# A nanobody against a DUF1934 protein

A tyrosine on one strand of the target meets the nanobody's CDR3 loop, offering both a ring to pack against and a hydroxyl for hydrogen bonding. The target is a DUF1934 domain-containing protein from Eggerthia catenaformis, possibly just one domain of it.

Target sequence: MNKQIHYKAIFQNNQNQNKVEYCRIGNYEYQESLHHLSFDIEETPVHISYNEHQVKLVHGTSELNFKKDIEIANSYQTPYGNIEMISKIRNMKADDHKLHLIYDLYQDNHLITTVYLLVKFEDIHS

Starting nanobody: QVQLVESGGGLVQPGGSLRLSCAASGIKIRYYAMGWYRQAPGKQRELVARSPPGGPPNYADSVKGRFTISRDNDKSTVYLQMNSLKPEDTAVYYCNIKPEGSIFARGINSWGQGTQVTVSS

Folding the sequences together gives this model.
């Protein structure tokens, strides 16, 4: 089902903050007890799968996984090799029209960034 | 936590040279694009030099042939050798680190506090 998808992420690194926003037409499906969003950013597919316990974020060949209350090891793929990162959920609120995820990424036991992610999706107005 | 600390700025006469260093802590720079940017008063921050994690460096036209970016991944340090300095090179120079690729980690875009370079007229 086609939706208008609003994607906003705020990256916090010590005293630095970066904001990323996109608004795209994409697809929404509920399948296998997961909410699935798909859309394109810069001609590369983005897939977001989530429920109240877990999140999977995919952009091209790069993947980050999150589960509530545990740390997840990720082999985050880049053109120059894989980067080993630990992902951890700080807070999550999720339903059939939004995902609000606050997560930490660690490399070698160092906090690299905290990300405040909000994804909202709604019916397309004509 | 990721921290970038620039050093090596100062006052230099036209035609002189300086070498800037940027030490990164809390991150292995091997997988990241490293860059030097500069900002003169009243101007927007502009790219000076970029070192991708693989492949050749990229330079602003205004500094080609005069500046050289290099990196030491083992020491998590990136350098900017600045030769034949001109008064128009006067600016605060900032080190930057960002990953290539995915939007979910792309905003790992850290800046140092900057180091002042002043080329006396």
């Amino acid at each position: 089902m086609n939706k208008q998808i609003h994607y906003k992420a705020i990256f916090q690194n010590n005293q630095n903050q970066n904001k990323v926003e996109y608004c795209r037409i994409g697809n929404y499906e509920y399948q296998e007890s997961l909410h699935h969003l798909s859309f394109d950013i810069e001609e590369t597919p983005v897939h977001i799968s989530y429920n109240e316990h877990q999140v999977k974020l995919v952009h091209g060949t790069s993947e980050l996984n999150f589960k509530k209350d545990i740390e997840i090891a990720n082999s985050y793929q880049t053109p120059y090799g894989n980067i080993e990162m630990i992902s951890k959920i700080r807070n999550m609120k999720a339903d059939d029209h939004k995902l609000h995820l606050i997560y930490d990424l660690y490399q070698d036991n160092h906090l690299i960034t905290t990300v405040y992610l909000l994804v909202k999706f709604e019916d397309i107005h004509s | 936590q990721v921290q970038l600390v620039e050093s090596g700025g100062g006052l230099v006469q036209p035609g002189g040279s300086l070498r800037l260093s940027c030490a990164a802590s809390g991150i292995k720079i091997r997988y990241y694009a490293m860059g030097w940017y500069r900002q003169a008063p009243g101007k927007q921050r502009e790219l000076v030099a970029r070192s991708p994690p693989g492949g050749p460096p990229n330079y602003a036209d205004s500094v080609k042939g005069r500046f050289t970016i290099s990196r030491d991944n083992d020491k998590s340090t990136v350098y900017l050798q600045m030769n034949s300095l001109k008064p128009e090179d006067t600016a605060v120079y900032y080190c930057n680190i960002k990953p290539e690729g995915s939007i979910f980690a792309r905003g790992i875009n850290s800046w140092g506090q900057g180091t002042q370079v002043t080329v006396s007229s």

That tyrosine is the target's Tyr76. Numbering is sequential along each chain, with no antibody scheme. All structures, and all verdicts on whether binding rises, falls or holds, come from computation rather than measurement. Each trial edits the parent, meaning the best nanobody so far.

## CDR3 against the strands

Problem: Gly107's backbone hydrogen-bonds to the target's Asn18. What does glycine 107 to proline do?

Solution: Computed binding goes down. The variant has no reliable pose, so its contacts are unknown. The loop may need glycine's flexibility.

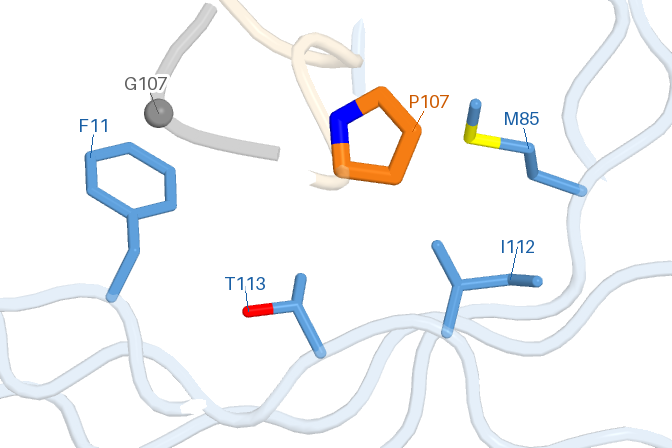
Glycine 107 (gray) to proline (orange), laid onto the parent's pose, with target Phe11, Met85, Ile112 and Thr113 (blue). Dashes in these pictures mark polar contacts in a single prediction; the text goes by what most predictions agree on, which may be fewer bonds.

Problem: Pro99 makes no lasting target contact. How does proline 99 to phenylalanine fare?

Solution: The modelled interface improves, and this becomes the parent. The ring packs against the target's Tyr76 and Met85, probably covering hydrophobic surface that proline cannot reach.

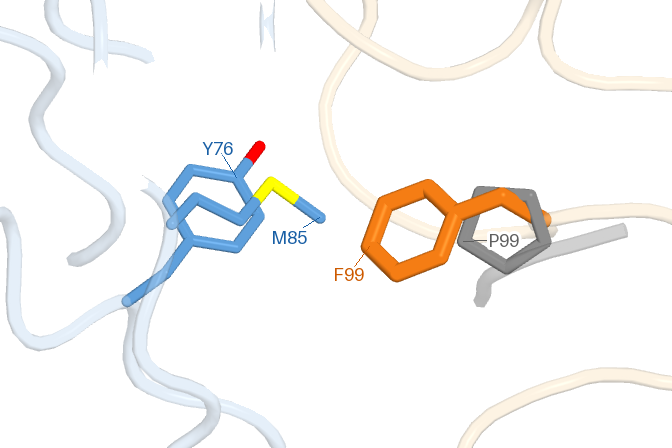
Proline 99 to phenylalanine, with target Tyr76 and Met85.

Problem: Ile108 rests on the target's Ile112 and Thr113. What follows from isoleucine 108 to threonine?

Solution: The edit is expected to reduce affinity. Threonine keeps Ile112 but loses Thr113, suggesting it is too small and polar here.

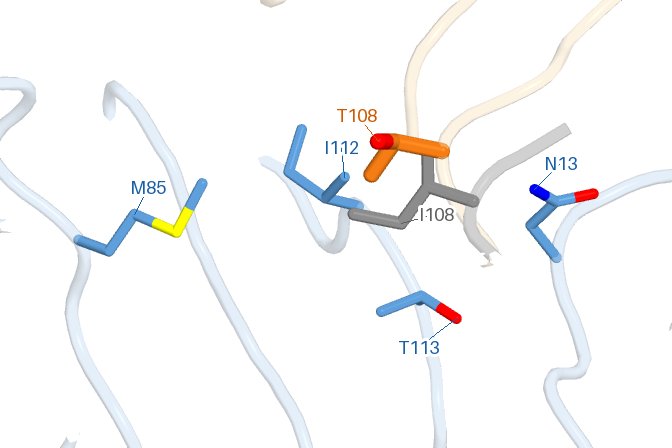
Isoleucine 108 to threonine, with target Ile112 and Thr113.

## Around the three loops

Problem: In CDR1, Tyr32 hydrogen-bonds to the target's Gln107. What about tyrosine 32 to serine?

Solution: By the model, this variant is less likely to bind. Serine makes no steady contact, presumably because its hydroxyl sits on too short a side chain.

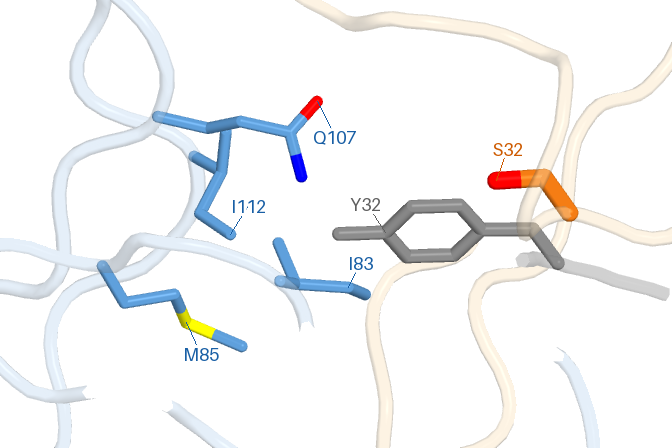
Tyrosine 32 to serine, with target Ile83 and Gln107.

Problem: In CDR2, Pro53 lies against the target's Tyr80. What does proline 53 to phenylalanine bring?

Solution: The modelled interface deteriorates. The ring touches target Tyr80 and Gly81, but the binder's Tyr31 loses Gly81. Extra bulk may displace a neighbour's packing.

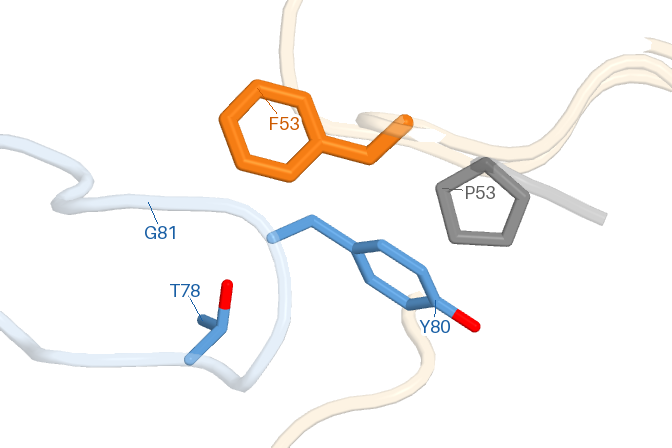
Proline 53 to phenylalanine, with target Tyr80 and Gly81.

Problem: Back in CDR3, Gly107's backbone now bonds to the target's Asn13 and Asn18. How does glycine 107 to leucine fare?

Solution: Computed binding drops steeply. Leucine packs against target Met85, Leu105, Ile112 and Thr113, but the Asn18 bond goes, and the binder's Phe99 and Ile108 each lose a partner. A side chain here probably distorts the loop.

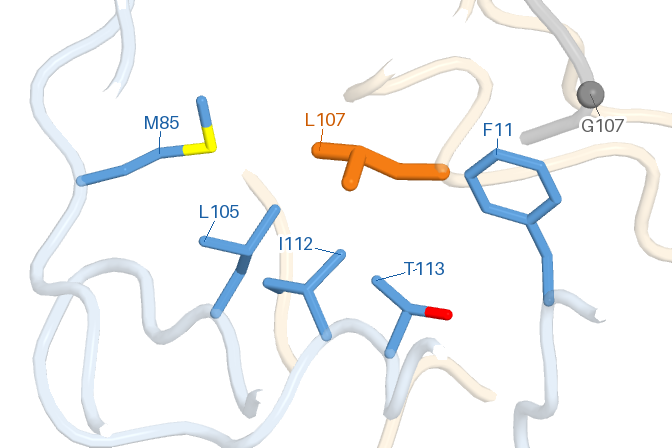
Glycine 107 to leucine, the parent laid onto the new pose, with target Met85, Leu105, Ile112 and Thr113.

Problem: CDR2's Gly54 grazes the target's Tyr80. What happens with glycine 54 to aspartate?

Solution: This is expected to hurt. Aspartate packs against Tyr80, perhaps sheltering a charge with no partner. The backbone bond from binder Ser102 to target Tyr76 also disappears.

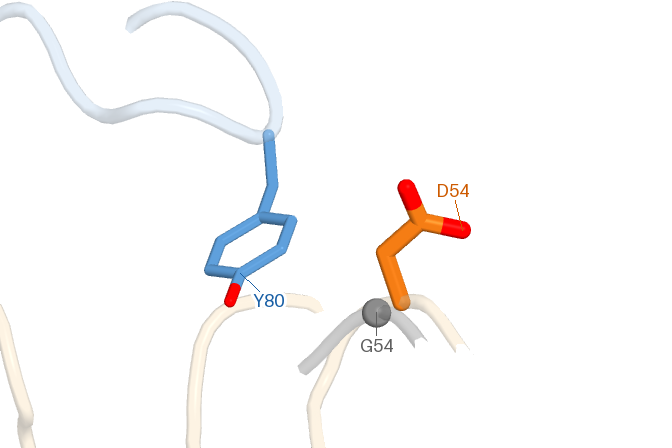
Glycine 54 to aspartate, with target Tyr80.

## Along CDR3

Problem: Asn109's backbone bonds to the target's Asn13, Asn16 and Asn18. What does asparagine 109 to glutamine do?

Solution: Computed binding goes up, making this the parent. Glutamine keeps the backbone bond to Asn13 and reaches Asn18 with its side chain, where extra length may suit. Other contacts are lost, including binder Tyr32's bond to target Gln107, so contacts explain the gain only partly.

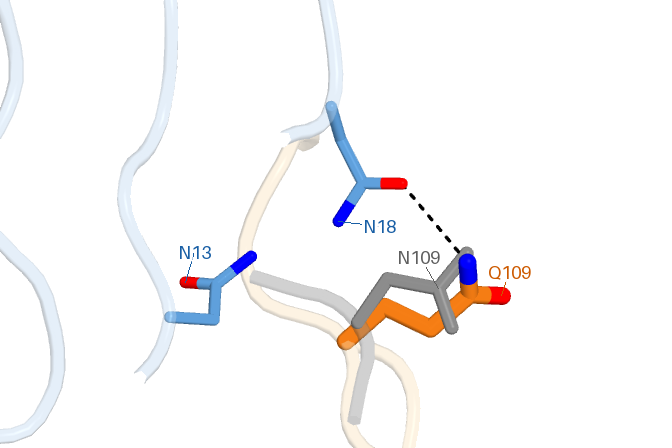
Asparagine 109 to glutamine, with target Asn13 and Asn18.

Problem: Ser110 brushes the target's Asn13. What comes of serine 110 to glutamine?

Solution: Computed binding holds about level, and the parent stays. Glutamine bonds to target Asn16 and the Asn13 backbone, while binder Gln109 loses its bond to Asn18. These changes may cancel.

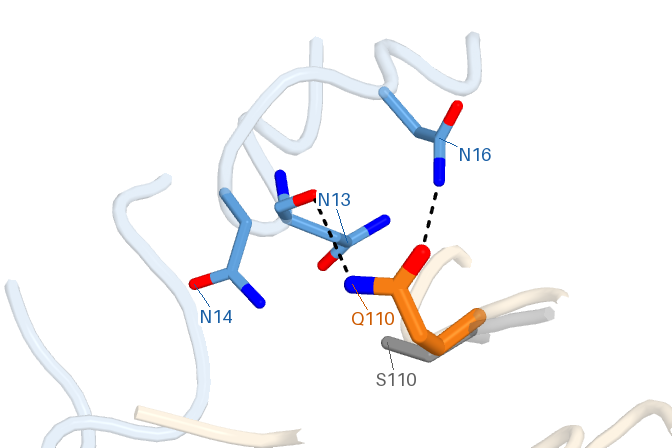
Serine 110 to glutamine, with target Asn13, Asn14 and Asn16.

Problem: The binder's Ala105 only skims the target's Phe11 and Leu105. How does alanine 105 to leucine fare?

Solution: The edit is expected to enhance affinity and joins the parent. The new side chain packs against target Tyr76, Met85 and Leu105, apparently filling hydrophobic space that alanine leaves open.

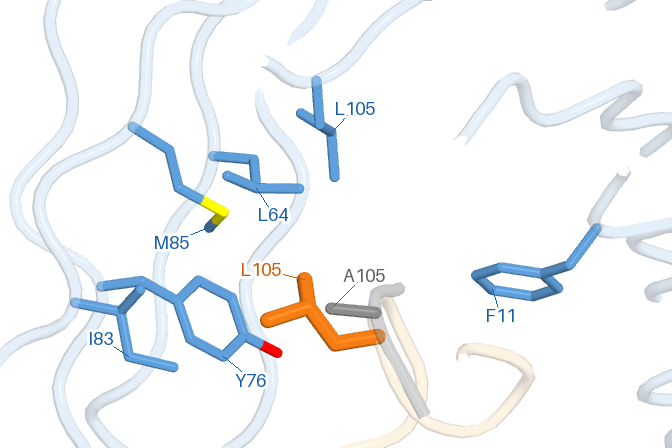
Alanine 105 to leucine, with target Tyr76, Met85 and Leu105.

Problem: Ser102 touches the target's His59 and hydrogen-bonds to its Ser62 and Tyr76. What about serine 102 to lysine?

Solution: The modelled interface deteriorates badly. Lysine retains His59 but neither bond. A long, charged chain probably cannot fit where the small hydroxyl does.

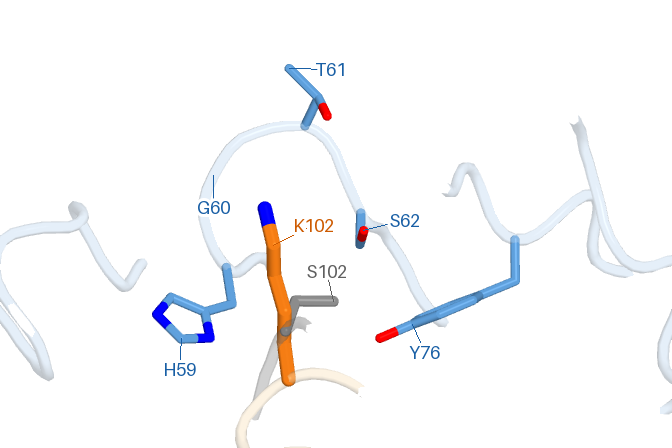
Serine 102 to lysine, with target His59, Ser62 and Tyr76.

Problem: Phe104 nestles against the target's Tyr7, Leu57, Val58, His59 and Tyr76. What follows from phenylalanine 104 to lysine?

Solution: The model makes binding far less likely. Lysine loses Tyr7, Val58 and His59, turning toward target Glu63 and Leu64 and bonding to the Ser62 backbone. That seems poor compensation for removing a ring from a largely hydrophobic pocket.

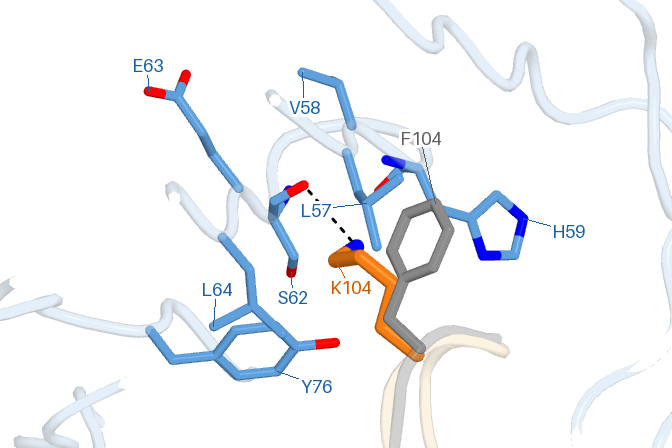
Phenylalanine 104 to lysine, with target Leu57, His59, Ser62 and Tyr76.

Problem: Ser110 now lightly touches the target's Asn13 and Asn16. What does serine 110 to glutamine do in this parent?

Solution: The modelled interface is essentially unchanged, and serine stays. Glutamine merely grazes target Asn13, Asn14 and Asn16, suggesting a peripheral position.

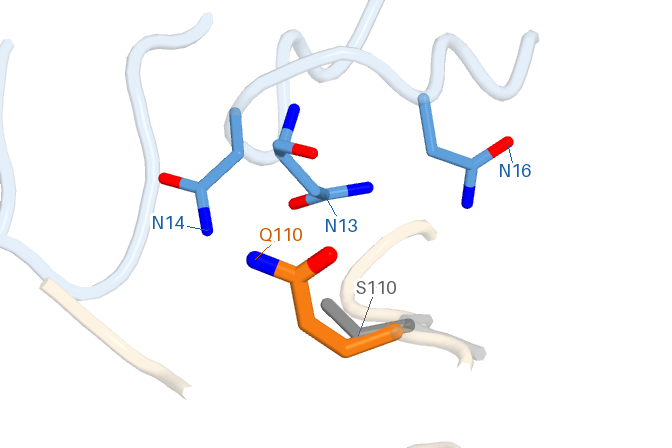
Serine 110 to glutamine, with target Asn13, Asn14 and Asn16.

Problem: Gly107 still bonds through its backbone to the target's Asn13 and Asn18. How does glycine 107 to alanine fare?

Solution: It is expected to hurt greatly. Both bonds vanish, and alanine makes no stable contact. Since proline and leucine also lose, the loop probably needs a shape or close fit that only glycine allows.

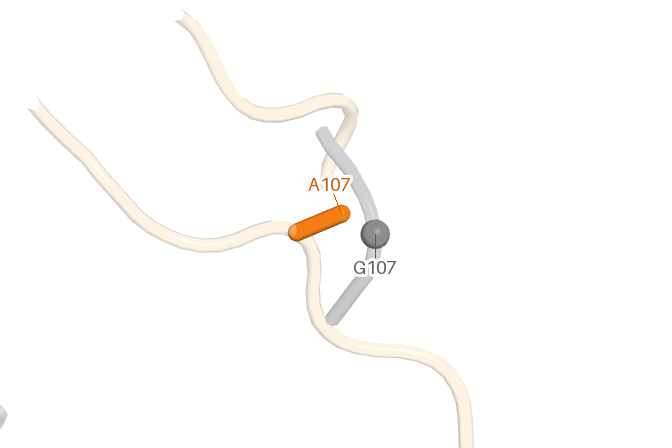
Glycine 107 to alanine, the parent laid onto the new pose, with no target residue close enough to draw.

## CDR1 beside Asp108 and Ile112

Problem: Lys28 leans on the target's Gln107 and forms a salt bridge with its Asp108. What does lysine 28 to histidine do?

Solution: Computed binding stays about the same, so lysine remains. Histidine touches both residues and hydrogen-bonds to Asp108, which apparently substitutes for the salt bridge.

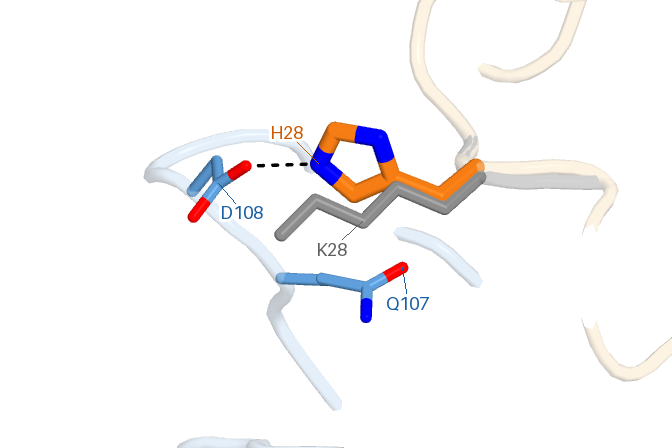
Lysine 28 to histidine, with target Gln107 and Asp108.

Problem: Ile27 packs against the target's Ile112. What happens with isoleucine 27 to glutamine?

Solution: Expected affinity falls sharply. Glutamine hardly reaches Ile112, and the binder's Val2 loses it too. A polar amide probably breaks up this small hydrophobic cluster.

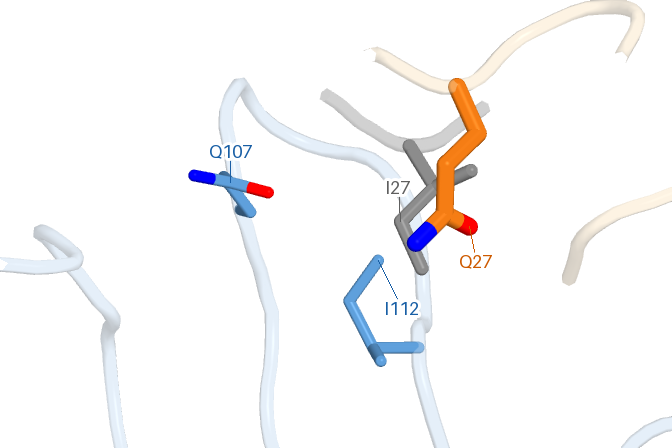
Isoleucine 27 to glutamine, with target Gln107 and Ile112.

## The whole interface

The best design carries proline 99 to phenylalanine, asparagine 109 to glutamine and alanine 105 to leucine. Its computed binding is far better than the starting nanobody's, and its interface is predicted with confidence.

Final nanobody: QVQLVESGGGLVQPGGSLRLSCAASGIKIRYYAMGWYRQAPGKQRELVARSPPGGPPNYADSVKGRFTISRDNDKSTVYLQMNSLKPEDTAVYYCNIKFEGSIFLRGIQSWGQGTQVTVSS

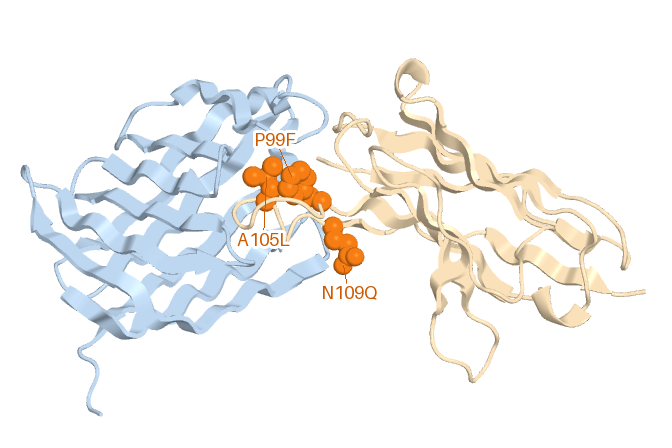
The final complex, target pale blue and binder pale orange, with side chains that differ from the start as orange spheres.

The predictions favor hydrophobic CDR3 side chains around the target's Tyr76: binder Phe99, Phe104 and Leu105. They also favor isoleucine at binder positions 27 and 108, against target Ile112. Binder Ile103 and Tyr31 pack extensively and Arg106 pairs with target Glu42, though none of these is tested.

For hydrogen bonding, the model prefers a small serine at binder position 102, and glycine at 107 and glutamine at 109 facing the target's asparagines. Binder positions 28 and 110 tolerate the polar alternatives tried.

The predictions argue most strongly against replacing the binder's Gly107, putting lysine at 102 or 104, or making 27 polar. They also disfavor shrinking its Tyr32 or Ile108, and adding bulk at 53 or negative charge at 54 beside the target's Tyr80.